# Molecular recognition of an HPr domain by a nanobody

The target is an HPr domain-containing protein from Fictibacillus, and the sequence used may represent just one domain of it. The binder is a nanobody, with three recognition loops (CDR1 to CDR3) set on a framework.

Target sequence: MKNISSRSYSANGKITAAKAMSILKTAHKYKNKVFISREGMTLPAQQLASLVSFFLTLKEGESFLVIAEGRDADAFLDHLHHQFQ

Starting nanobody: QVQLVESGGGLVQAGGSLRLSCAASGSIGRIVVMGWYRQAPGKERELVAAILNGGYTLYADSVKGRFTISRDNAKNTVYLQMNSLKPEDTAVYYCNFHTYDRRRGEGKPPKYWGKGTPVTVSS

Here is the predicted structure of the unmutated complex.
């Protein structure tokens, strides 16, 4: 059943455009709607340019939240956790 | 000791309307997701609607056009306006809040659930 889940991640090291594209492809595969949030700013993770811009503004070690809505939201967030290691 | 308190449930005839409310008591912090779920007997709990920080709304296909989620950030309160109710909408409705504090670092942020408010839609 569809669910909404969230998980925080750290911006340790740079998240490249390739990683951002992988996030979008994974979100599509899981059929999840995905949003990224920090410090009162929330935006949908639908376009690569927006996602890259969000990551470029993060300070080293800064936490951000990923919010996922869909059938496999927890699995998506667990998969994403491994990608940010 | 944060508690979520739902209200507005009850018995209503098909075609009728109800307005659910859910308010947080105590100091809950920054709320980034406010959501409504429902669970009918013998079924899995399912997401009905959510409103995110920034104003984005999400709806289950089964309620689009009939239900409207809204919020009052000053009162830490979320609402669900339910119109054109059907017997299939009969369930216990739960509110759910997700919070976020960047100082906590990585992990699963705190989530809070209400006790649920029953809604019965008769034929």
């Amino acid at each position: 059943m569809k669910n909404i889940s969230s998980r925080s991640y750290s911006a340790n090291g740079k998240i490249t455009a390739a990683k951002a594209m992988s996030i979008l492809k994974t979100a599509h595969k899981y059929k999840n709607k995905v949003f990224i949030s920090r410090e009162g700013m929330t935006l949908p993770a639908q376009q690569l340019a927006s996602l890259v811009s969000f990551f470029l503004t993060l300070k080293e070690g800064e936490s951000f939240l990923v919010i996922a809505e869909g059938r496999d939201a927890d699995a998506f967030l667990d998969h994403l956790h491994h990608q940010f290691q | 000791q944060v508690q979520l308190v739902e209200s507005g449930g009850g018995l209503v005839q098909a075609g009728g309307s109800l307005r659910l409310s859910c308010a947080a008591s105590g100091s809950i912090g920054r709320i980034v997701v406010m959501g409504w779920y429902r669970q009918a007997p013998g079924k899995e709990r399912e997401l009905v609607a959510a409103i995110l920080n920034g104003g984005y709304t999400l709806y289950a296909d089964s309620v689009k056009g009939r239900f409207t989620i809204s919020r009052d950030n000053a009162k830490n309160t979320v609402y669900l306006q339910m119109n054109s109710l059907k017997p299939e909408d009969t369930a216990v409705y739960y509110c759910n809040f997700h919070t976020y504090d960047r100082r906590r670092g990585e992990g699963k942020p705190p989530k809070y659930w209400g006790k649920g408010t029953p809604v019965t839609v008769s034929s």

The site lies mostly on β-strands, where target Ile4, Phe35, Leu65 and Ile67 offer nonpolar surface and target Ser5, Ser6, Ser8 and Ser10 offer hydrogen bonds. Numbering runs sequentially along each chain and follows no antibody scheme.

All structures and binding changes described here are computed predictions, not observations. Each variant is built on, and compared with, the best design so far, called the template.

## 1. Tyr56→Asp

Tyr56 in CDR2 rests against target Phe35, Leu43 and Pro44. Placed in the template, aspartate seems inconsequential for predicted binding. It keeps only the Phe35 contact, so the ring may be dispensable, or new contacts elsewhere may compensate. The template is unchanged.

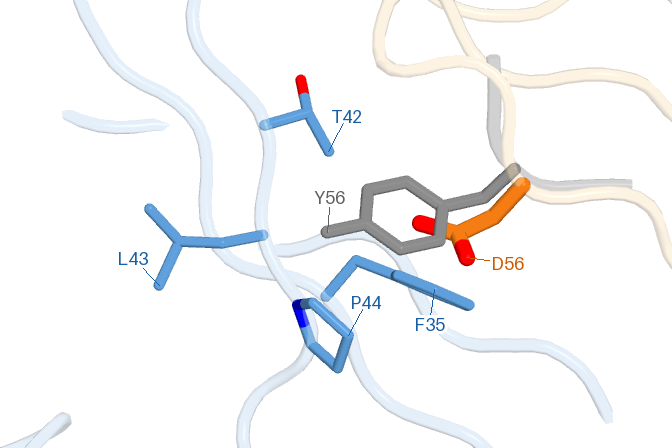
Tyr56→Asp beside target Phe35, Leu43 and Pro44, with the old side chain gray, the new one orange and target residues blue. In every panel, a dashed line is a polar contact in that particular model; the description keeps to bonds found in a majority of the models.

## 2. Val32→Trp + Val33→Phe + Gly105→Asn

In CDR1, Val32 touches target Leu65, and Val33 target Ile4 and Ile67; in CDR3, the Gly105 backbone hydrogen-bonds to target Ser8. Carrying these substitutions, the binder is greatly impaired in modelled binding. Trp32 reaches more of the target, but Phe33 loses Ile67 and Asn105 loses the bond. The two rings may be too bulky here.

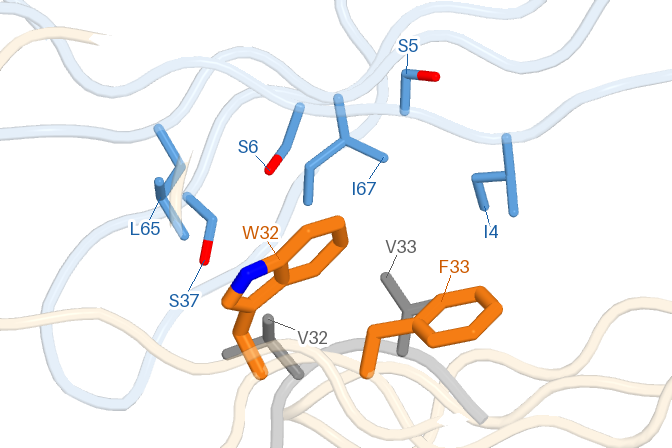
Val32→Trp + Val33→Phe near target Ile4, Leu65 and Ile67.

## 3. Tyr56→Asp + His98→Tyr + Glu106→Asp + Lys111→Arg

Binder Tyr56 covers the target's Phe35 patch, His98 contacts target Ile4 through Ser6, Glu106 meets target Tyr9 and Ser10, and Lys111 grazes target Ser5 and Ser6. After these substitutions, the binder is expected to match the template in affinity, and they are not kept. Arg111 bonds to the Ile4 backbone while Tyr98 and Asp106 each give up a hydrogen bond, so gains and losses may cancel.

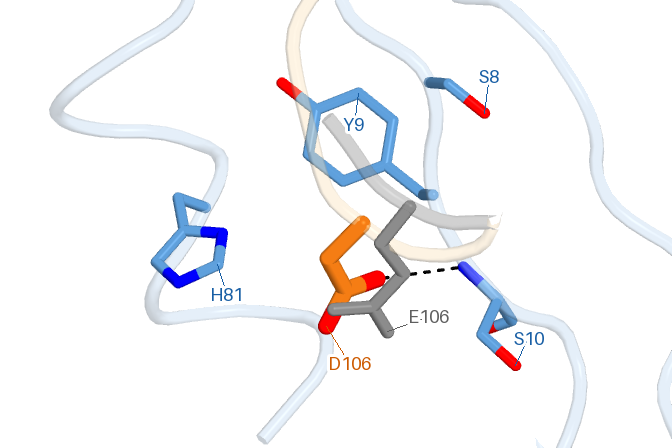
Glu106→Asp near target Tyr9 and Ser10.

## 4. Leu52→Ile

Leu52 in CDR2 lies against target Phe35. Once isoleucine is in the sequence, predicted affinity is higher, and this variant becomes the template. Ile52 touches both target Phe35 and Ile67. Since the two side chains are isomers, branching nearer the backbone probably gives a better fit to this nonpolar patch.

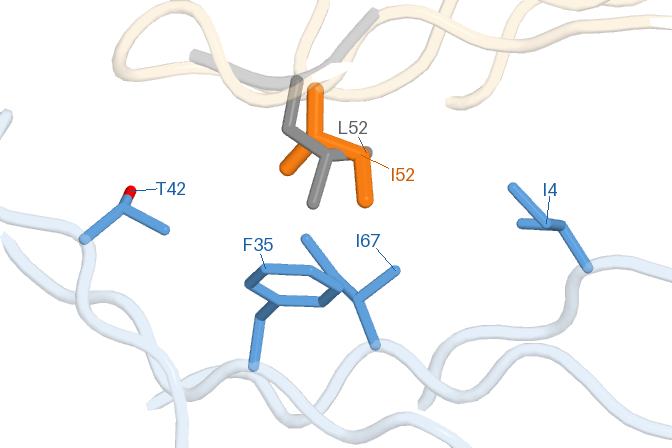
Leu52→Ile near target Phe35 and Ile67.

## 5. Val33→Ile + Ile52→Leu + Gly105→Arg + Pro109→Gly

Binder Val33 and Ile52 together cover target Ile4, Phe35 and Ile67, Gly105 bonds to target Ser8, and Pro109 rests on target Ser6, Arg7 and Leu65. In the template, this set seems strongly unfavorable to predicted binding. Ile33 and Leu52 keep their partners, but Arg105 and Gly109 make no lasting contact. A looser CDR3 and the reversal at position 52 may both contribute.

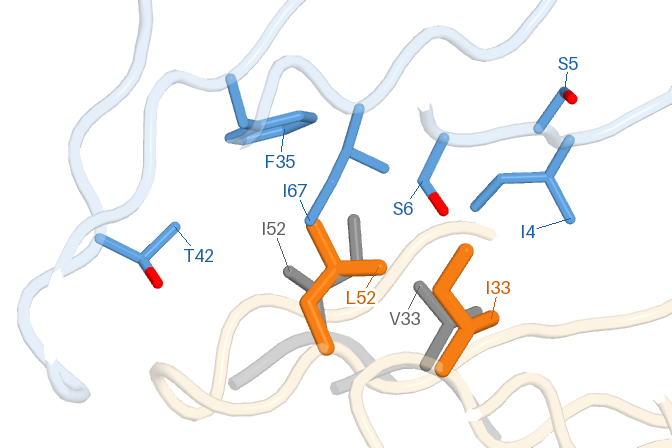
Ile52→Leu + Val33→Ile near target Ile4, Phe35 and Ile67.

## 6. Val32→Leu + Glu106→Leu + Lys111→Leu

Binder Val32 touches target Leu65, Glu106 bonds to the backbone of target Ser10, and Lys111 skims target Ser5 and Ser6. Carrying three new leucines, the binder is impaired in computed binding. Packing at positions 32 and 106 survives, but the Ser10 bond and two backbone bonds to target Ser8 disappear, suggesting that this strand needs polar partners.

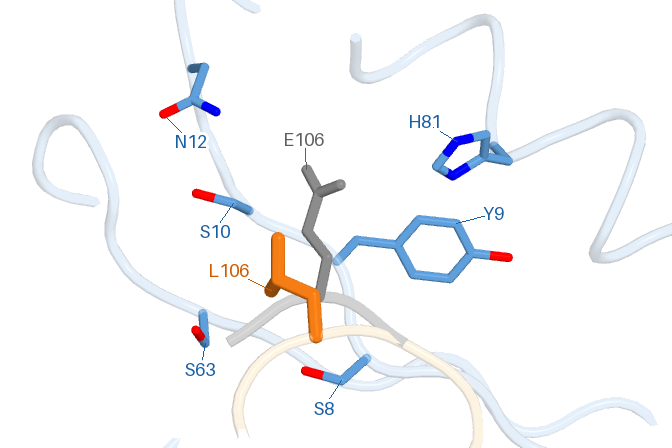
Glu106→Leu near target Ser8, Tyr9 and Ser10.

## 7. Val32→Met + Val33→Tyr + His98→Arg + Gly105→Ser

The binder's two valines cover target Ile4, Leu65 and Ile67, His98 contacts target Ile4 through Ser6, and Gly105 bonds to target Ser8. After these substitutions, the binder shows a large predicted loss in affinity. Arg98 keeps a Ser6 bond without histidine's packing, and Ser105 bonds to target Ser10 instead. Met32 and Tyr33 retain their partners, though three enlarged side chains may crowd the interface.

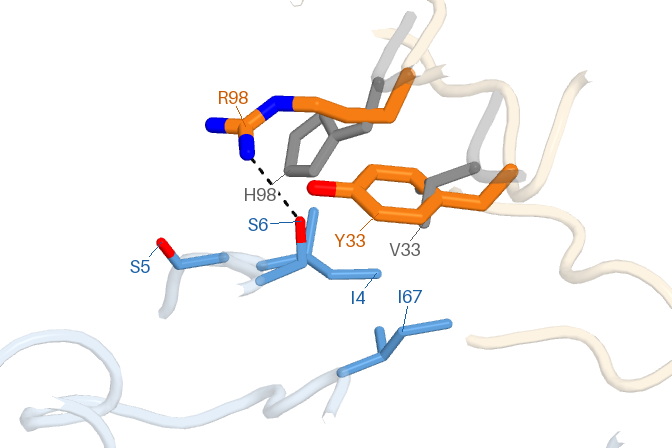
Val33→Tyr + His98→Arg near target Ile4, Ser6 and Ile67.

## 8. His98→Gln + Gly105→Lys + Pro109→Gly

Binder His98 and Gly105 bond to target Ser6 and Ser8 respectively, while Pro109 lies on target Ser6, Arg7 and Leu65. With all three replaced, computed affinity is higher, giving a new template.

Gln98 bonds to the backbone of target Ile4 and Ser6, which suits an amide able to both donate and accept hydrogen bonds. Lys105 makes only glancing contact and Gly109 none that lasts, but binder Lys108 gains a salt bridge to target Asp74, and Lys111 a bond to target Ser5. These polar gains plausibly outweigh the lost packing.

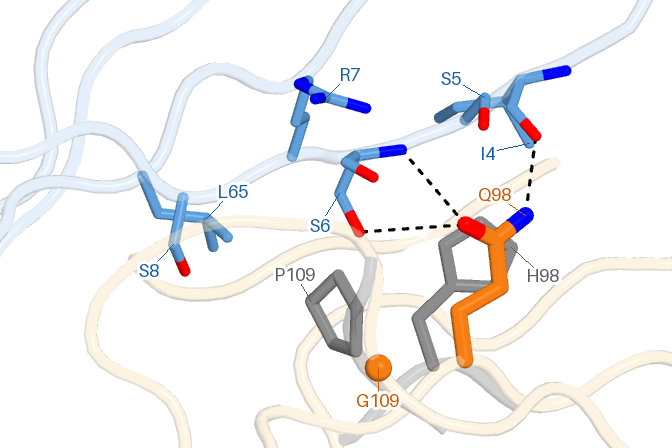
His98→Gln + Pro109→Gly near target Ile4, Ser6, Arg7 and Leu65.

## 9. Arg30→Ser + Val33→Ile + Tyr100→Trp + Lys108→Pro

Binder Arg30 has no stable partner, Val33 now touches only target Ile4, and Tyr100 grazes target Ser8 and Ser63. Lys108 pairs with target Asp74 and Asp78 but sits near the target's like-charged Arg7. The combination seems favorable to predicted binding and becomes the template.

Ile33 spans target Ile4, Ser5 and Ile67, and Trp100 spreads over target Arg38, Ser63, Phe64 and Leu65. Broader packing probably repays the lost salt bridges, although no substitution is tested alone.

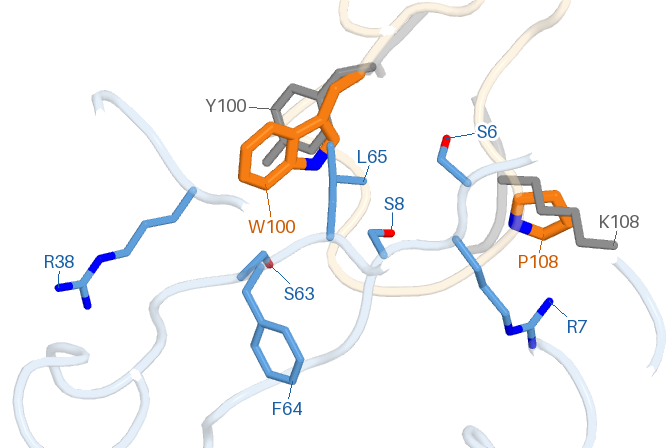
Tyr100→Trp + Lys108→Pro near target Arg7, Arg38, Phe64 and Leu65.

## 10. Leu58→Arg + Gln98→Leu + Trp100→Tyr

Binder Leu58 touches target Lys33, Phe35 and Glu69, Gln98 bonds to the target's Ile4 backbone, and Trp100 covers the patch around target Phe64. Carrying these substitutions, the binder is impaired in modelled binding. Arg58 gains a salt bridge to Glu69, apparently too little when Leu98 loses the backbone bond and Tyr100 reaches only target Leu65.

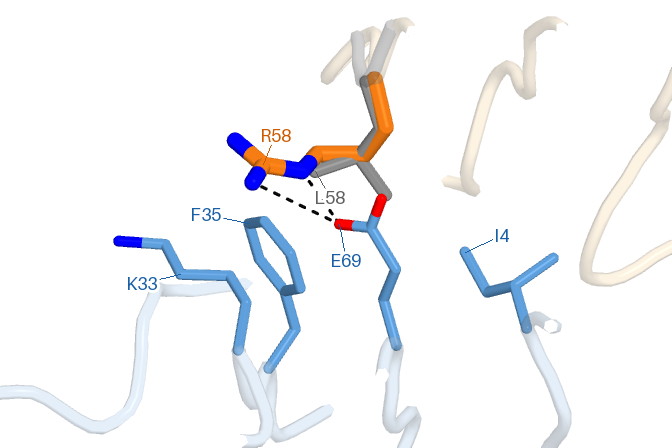
Leu58→Arg near target Lys33, Phe35 and Glu69.

## 11. Ile52→Leu + Trp100→Tyr + Lys105→Arg + Glu106→Thr

Binder Ile52 meets target Phe35 and Ile67, and Trp100 the target's Phe64 patch; Lys105 bonds to the backbone of target Gly61, and Glu106 touches target Tyr9 and Ser10. After these substitutions, a loss in affinity is predicted. Leu52 and Thr106 keep their partners, Arg105 shifts to target Ser63, and Tyr100 again reaches only target Leu65. The smaller ring is one likely cost.

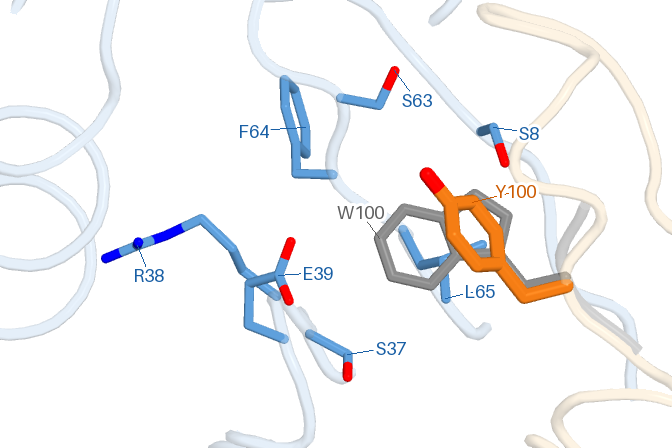
Trp100→Tyr near target Arg38, Phe64 and Leu65.

## 12. Ile33→Thr

Binder Ile33 lies across target Ile4, Ser5 and Ile67. Once threonine takes its place, expected affinity is lower. Of the three contacts only Ile4 remains, suggesting that a shorter, more polar side chain cannot bridge the target's two isoleucines.

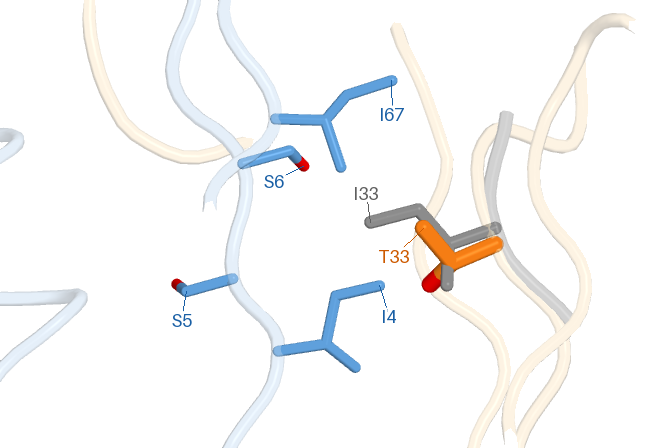
Ile33→Thr near target Ile4, Ser5 and Ile67.

## 13. Gln98→Arg

Binder Gln98 hydrogen-bonds to the backbone of target Ile4. Placed in the template, arginine seems unfavorable to predicted binding. It bonds to target Ser5 instead, while binder Lys111 loses its own bond there. The longer, charged side chain may displace that lysine as well as forfeit the backbone bond.

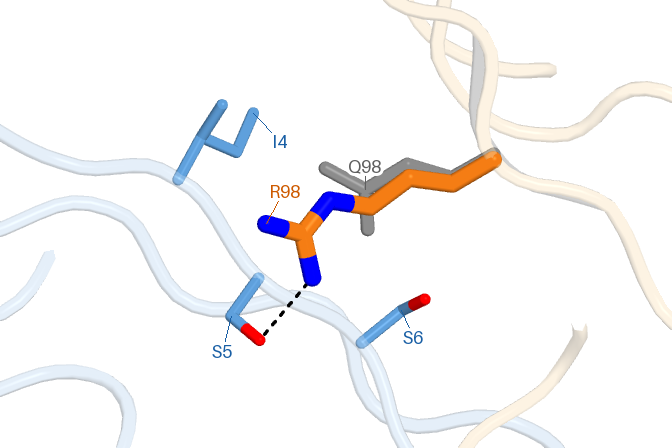
Gln98→Arg near target Ile4, Ser5 and Ser6.

## 14. Ile52→Leu + Asn53→Ala + Gln98→Met + Lys105→Arg

Binder Ile52 contacts target Phe35 and Ile67, Asn53 brushes target Ser37 and Thr42, and Gln98 and Lys105 bond to the target backbone at Ile4 and Gly61. Carrying this set, the binder is severely impaired in computed binding. Leu52 keeps its partners, Ala53 disengages, Met98 packs without hydrogen bonding, and Arg105 moves to target Ser10. Losing both original backbone bonds probably contributes.

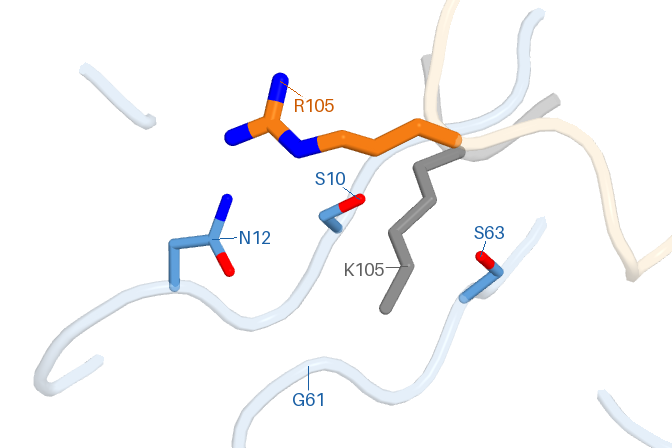
Lys105→Arg near target Ser10, Gly61 and Ser63.

## 15. Asn53→Gln + Lys105→Met + Gly107→Phe

Binder Asn53 lightly touches target Ser37 and Thr42, Lys105 bonds to target Gly61, and the Gly107 backbone bonds twice to target Ser8. After these substitutions, the binder shows a predicted loss in affinity. Gln53 bonds to Thr42 and Met105 leans on target Ser10, but Phe107 scarcely reaches Ser8. Close backbone pairing there may depend on glycine's small size.

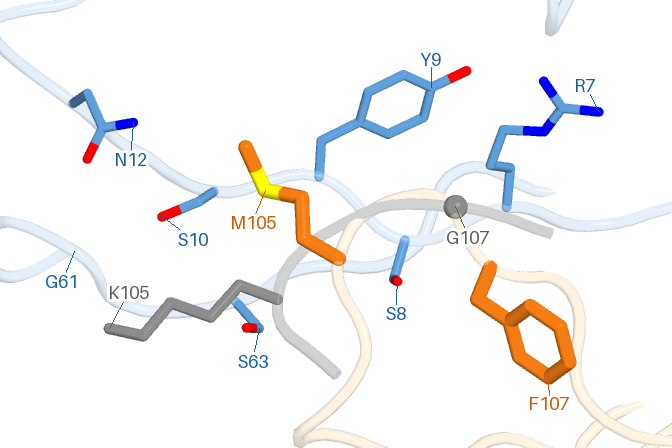
Lys105→Met + Gly107→Phe near target Ser8, Ser10 and Gly61.

## 16. Asn53→Asp + Gln98→His + Trp100→Tyr + Arg104→Gly

Binder Asn53 and Arg104 make marginal contacts, whereas Gln98 bonds to target Ile4 and Trp100 covers the target's Phe64 patch. Once these substitutions are present, modelled affinity is lower. Asp53 and Gly104 gain hydrogen bonds, which apparently do not offset the missing Ile4 bond and tyrosine's smaller footprint.

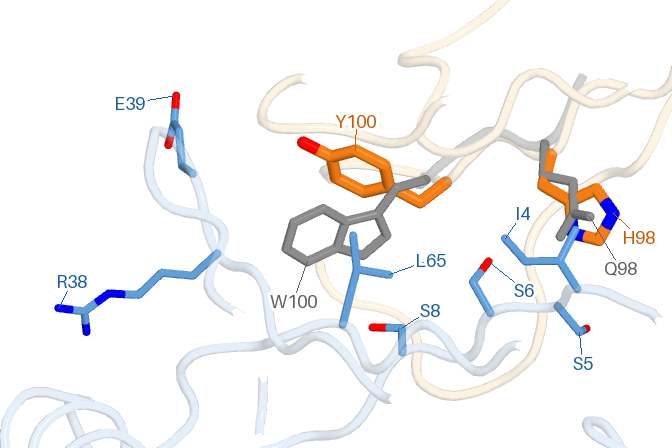
Trp100→Tyr + Gln98→His near target Ile4, Ser5, Arg38 and Leu65.

## 17. Ile33→Glu + Ile52→Val + Leu58→Glu + Gln98→Asn

Binder Ile33, Ile52 and Leu58 cover a surface including target Ile4, Phe35, Ile67 and Glu69, and Gln98 bonds to the Ile4 backbone. This set seems strongly unfavorable to predicted binding. No reliable bound arrangement emerges, so contacts cannot explain the result. Placing carboxylates against nonpolar surface and near target Glu69 is a plausible penalty.

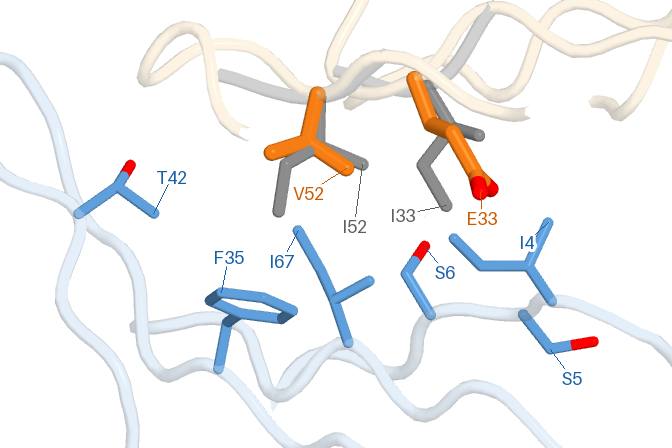
Ile33→Glu + Ile52→Val, laid onto the template's pose, near target Ile4, Phe35 and Ile67.

## 18. Arg104→Asp

Binder Arg104 only skims target Ser8 and Ser63. Carrying aspartate, the binder is essentially unchanged in predicted binding, and the template stands. Asp104 just brushes Ser63, so charge probably matters little at this peripheral position.

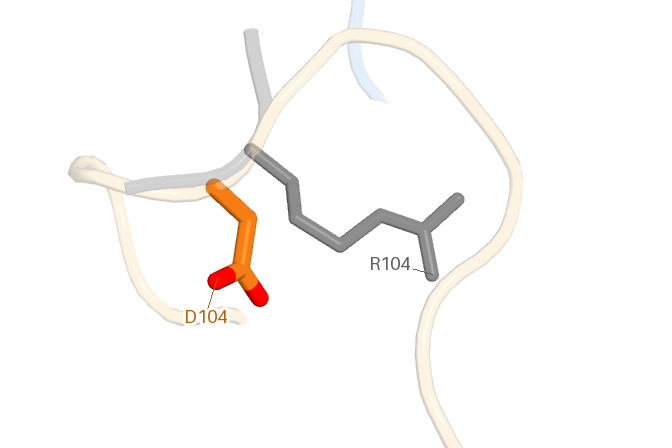
Arg104→Asp, with no target residue close enough to be drawn.

## The resulting design and what the target favors

The best design is variant 9, predicted to bind far better than the starting nanobody. It carries Arg30→Ser + Val33→Ile + Leu52→Ile + His98→Gln + Tyr100→Trp + Gly105→Lys + Lys108→Pro + Pro109→Gly.

Final sequence: QVQLVESGGGLVQAGGSLRLSCAASGSIGSIVIMGWYRQAPGKERELVAAIINGGYTLYADSVKGRFTISRDNAKNTVYLQMNSLKPEDTAVYYCNFQTWDRRRKEGPGPKYWGKGTPVTVSS

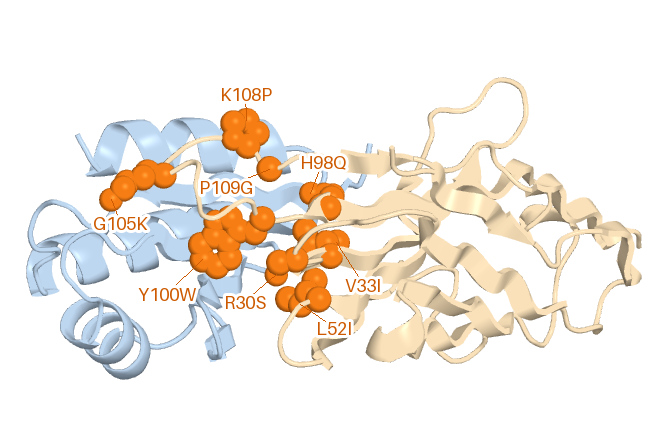
The whole final complex, with the target pale blue, the binder pale orange and side chains that differ from the start as orange spheres.

The predictions favor branched aliphatic side chains over target Ile4, Phe35, Leu65 and Ile67, supplied by binder Val32, Ile33, Ile52 and Leu58. Single substitutions support isoleucine at both 33 and 52. A broad tryptophan ring at binder position 100 also appears preferred, though it is only ever changed alongside other residues.

Around this core, the predictions favor hydrogen bonds to the target backbone: binder Gln98 and framework Tyr37 to target Ile4, binder Gly107 to target Ser8, and binder Lys105 to target Gly61.

Binder positions 56 and 104 tolerate aspartate. The clearest things to avoid are threonine at 33 and arginine at 98. Combined substitutions also argue, less directly, against aromatic bulk at 32, 33 or 107, nonpolar residues at 98, and acidic groups facing the nonpolar core.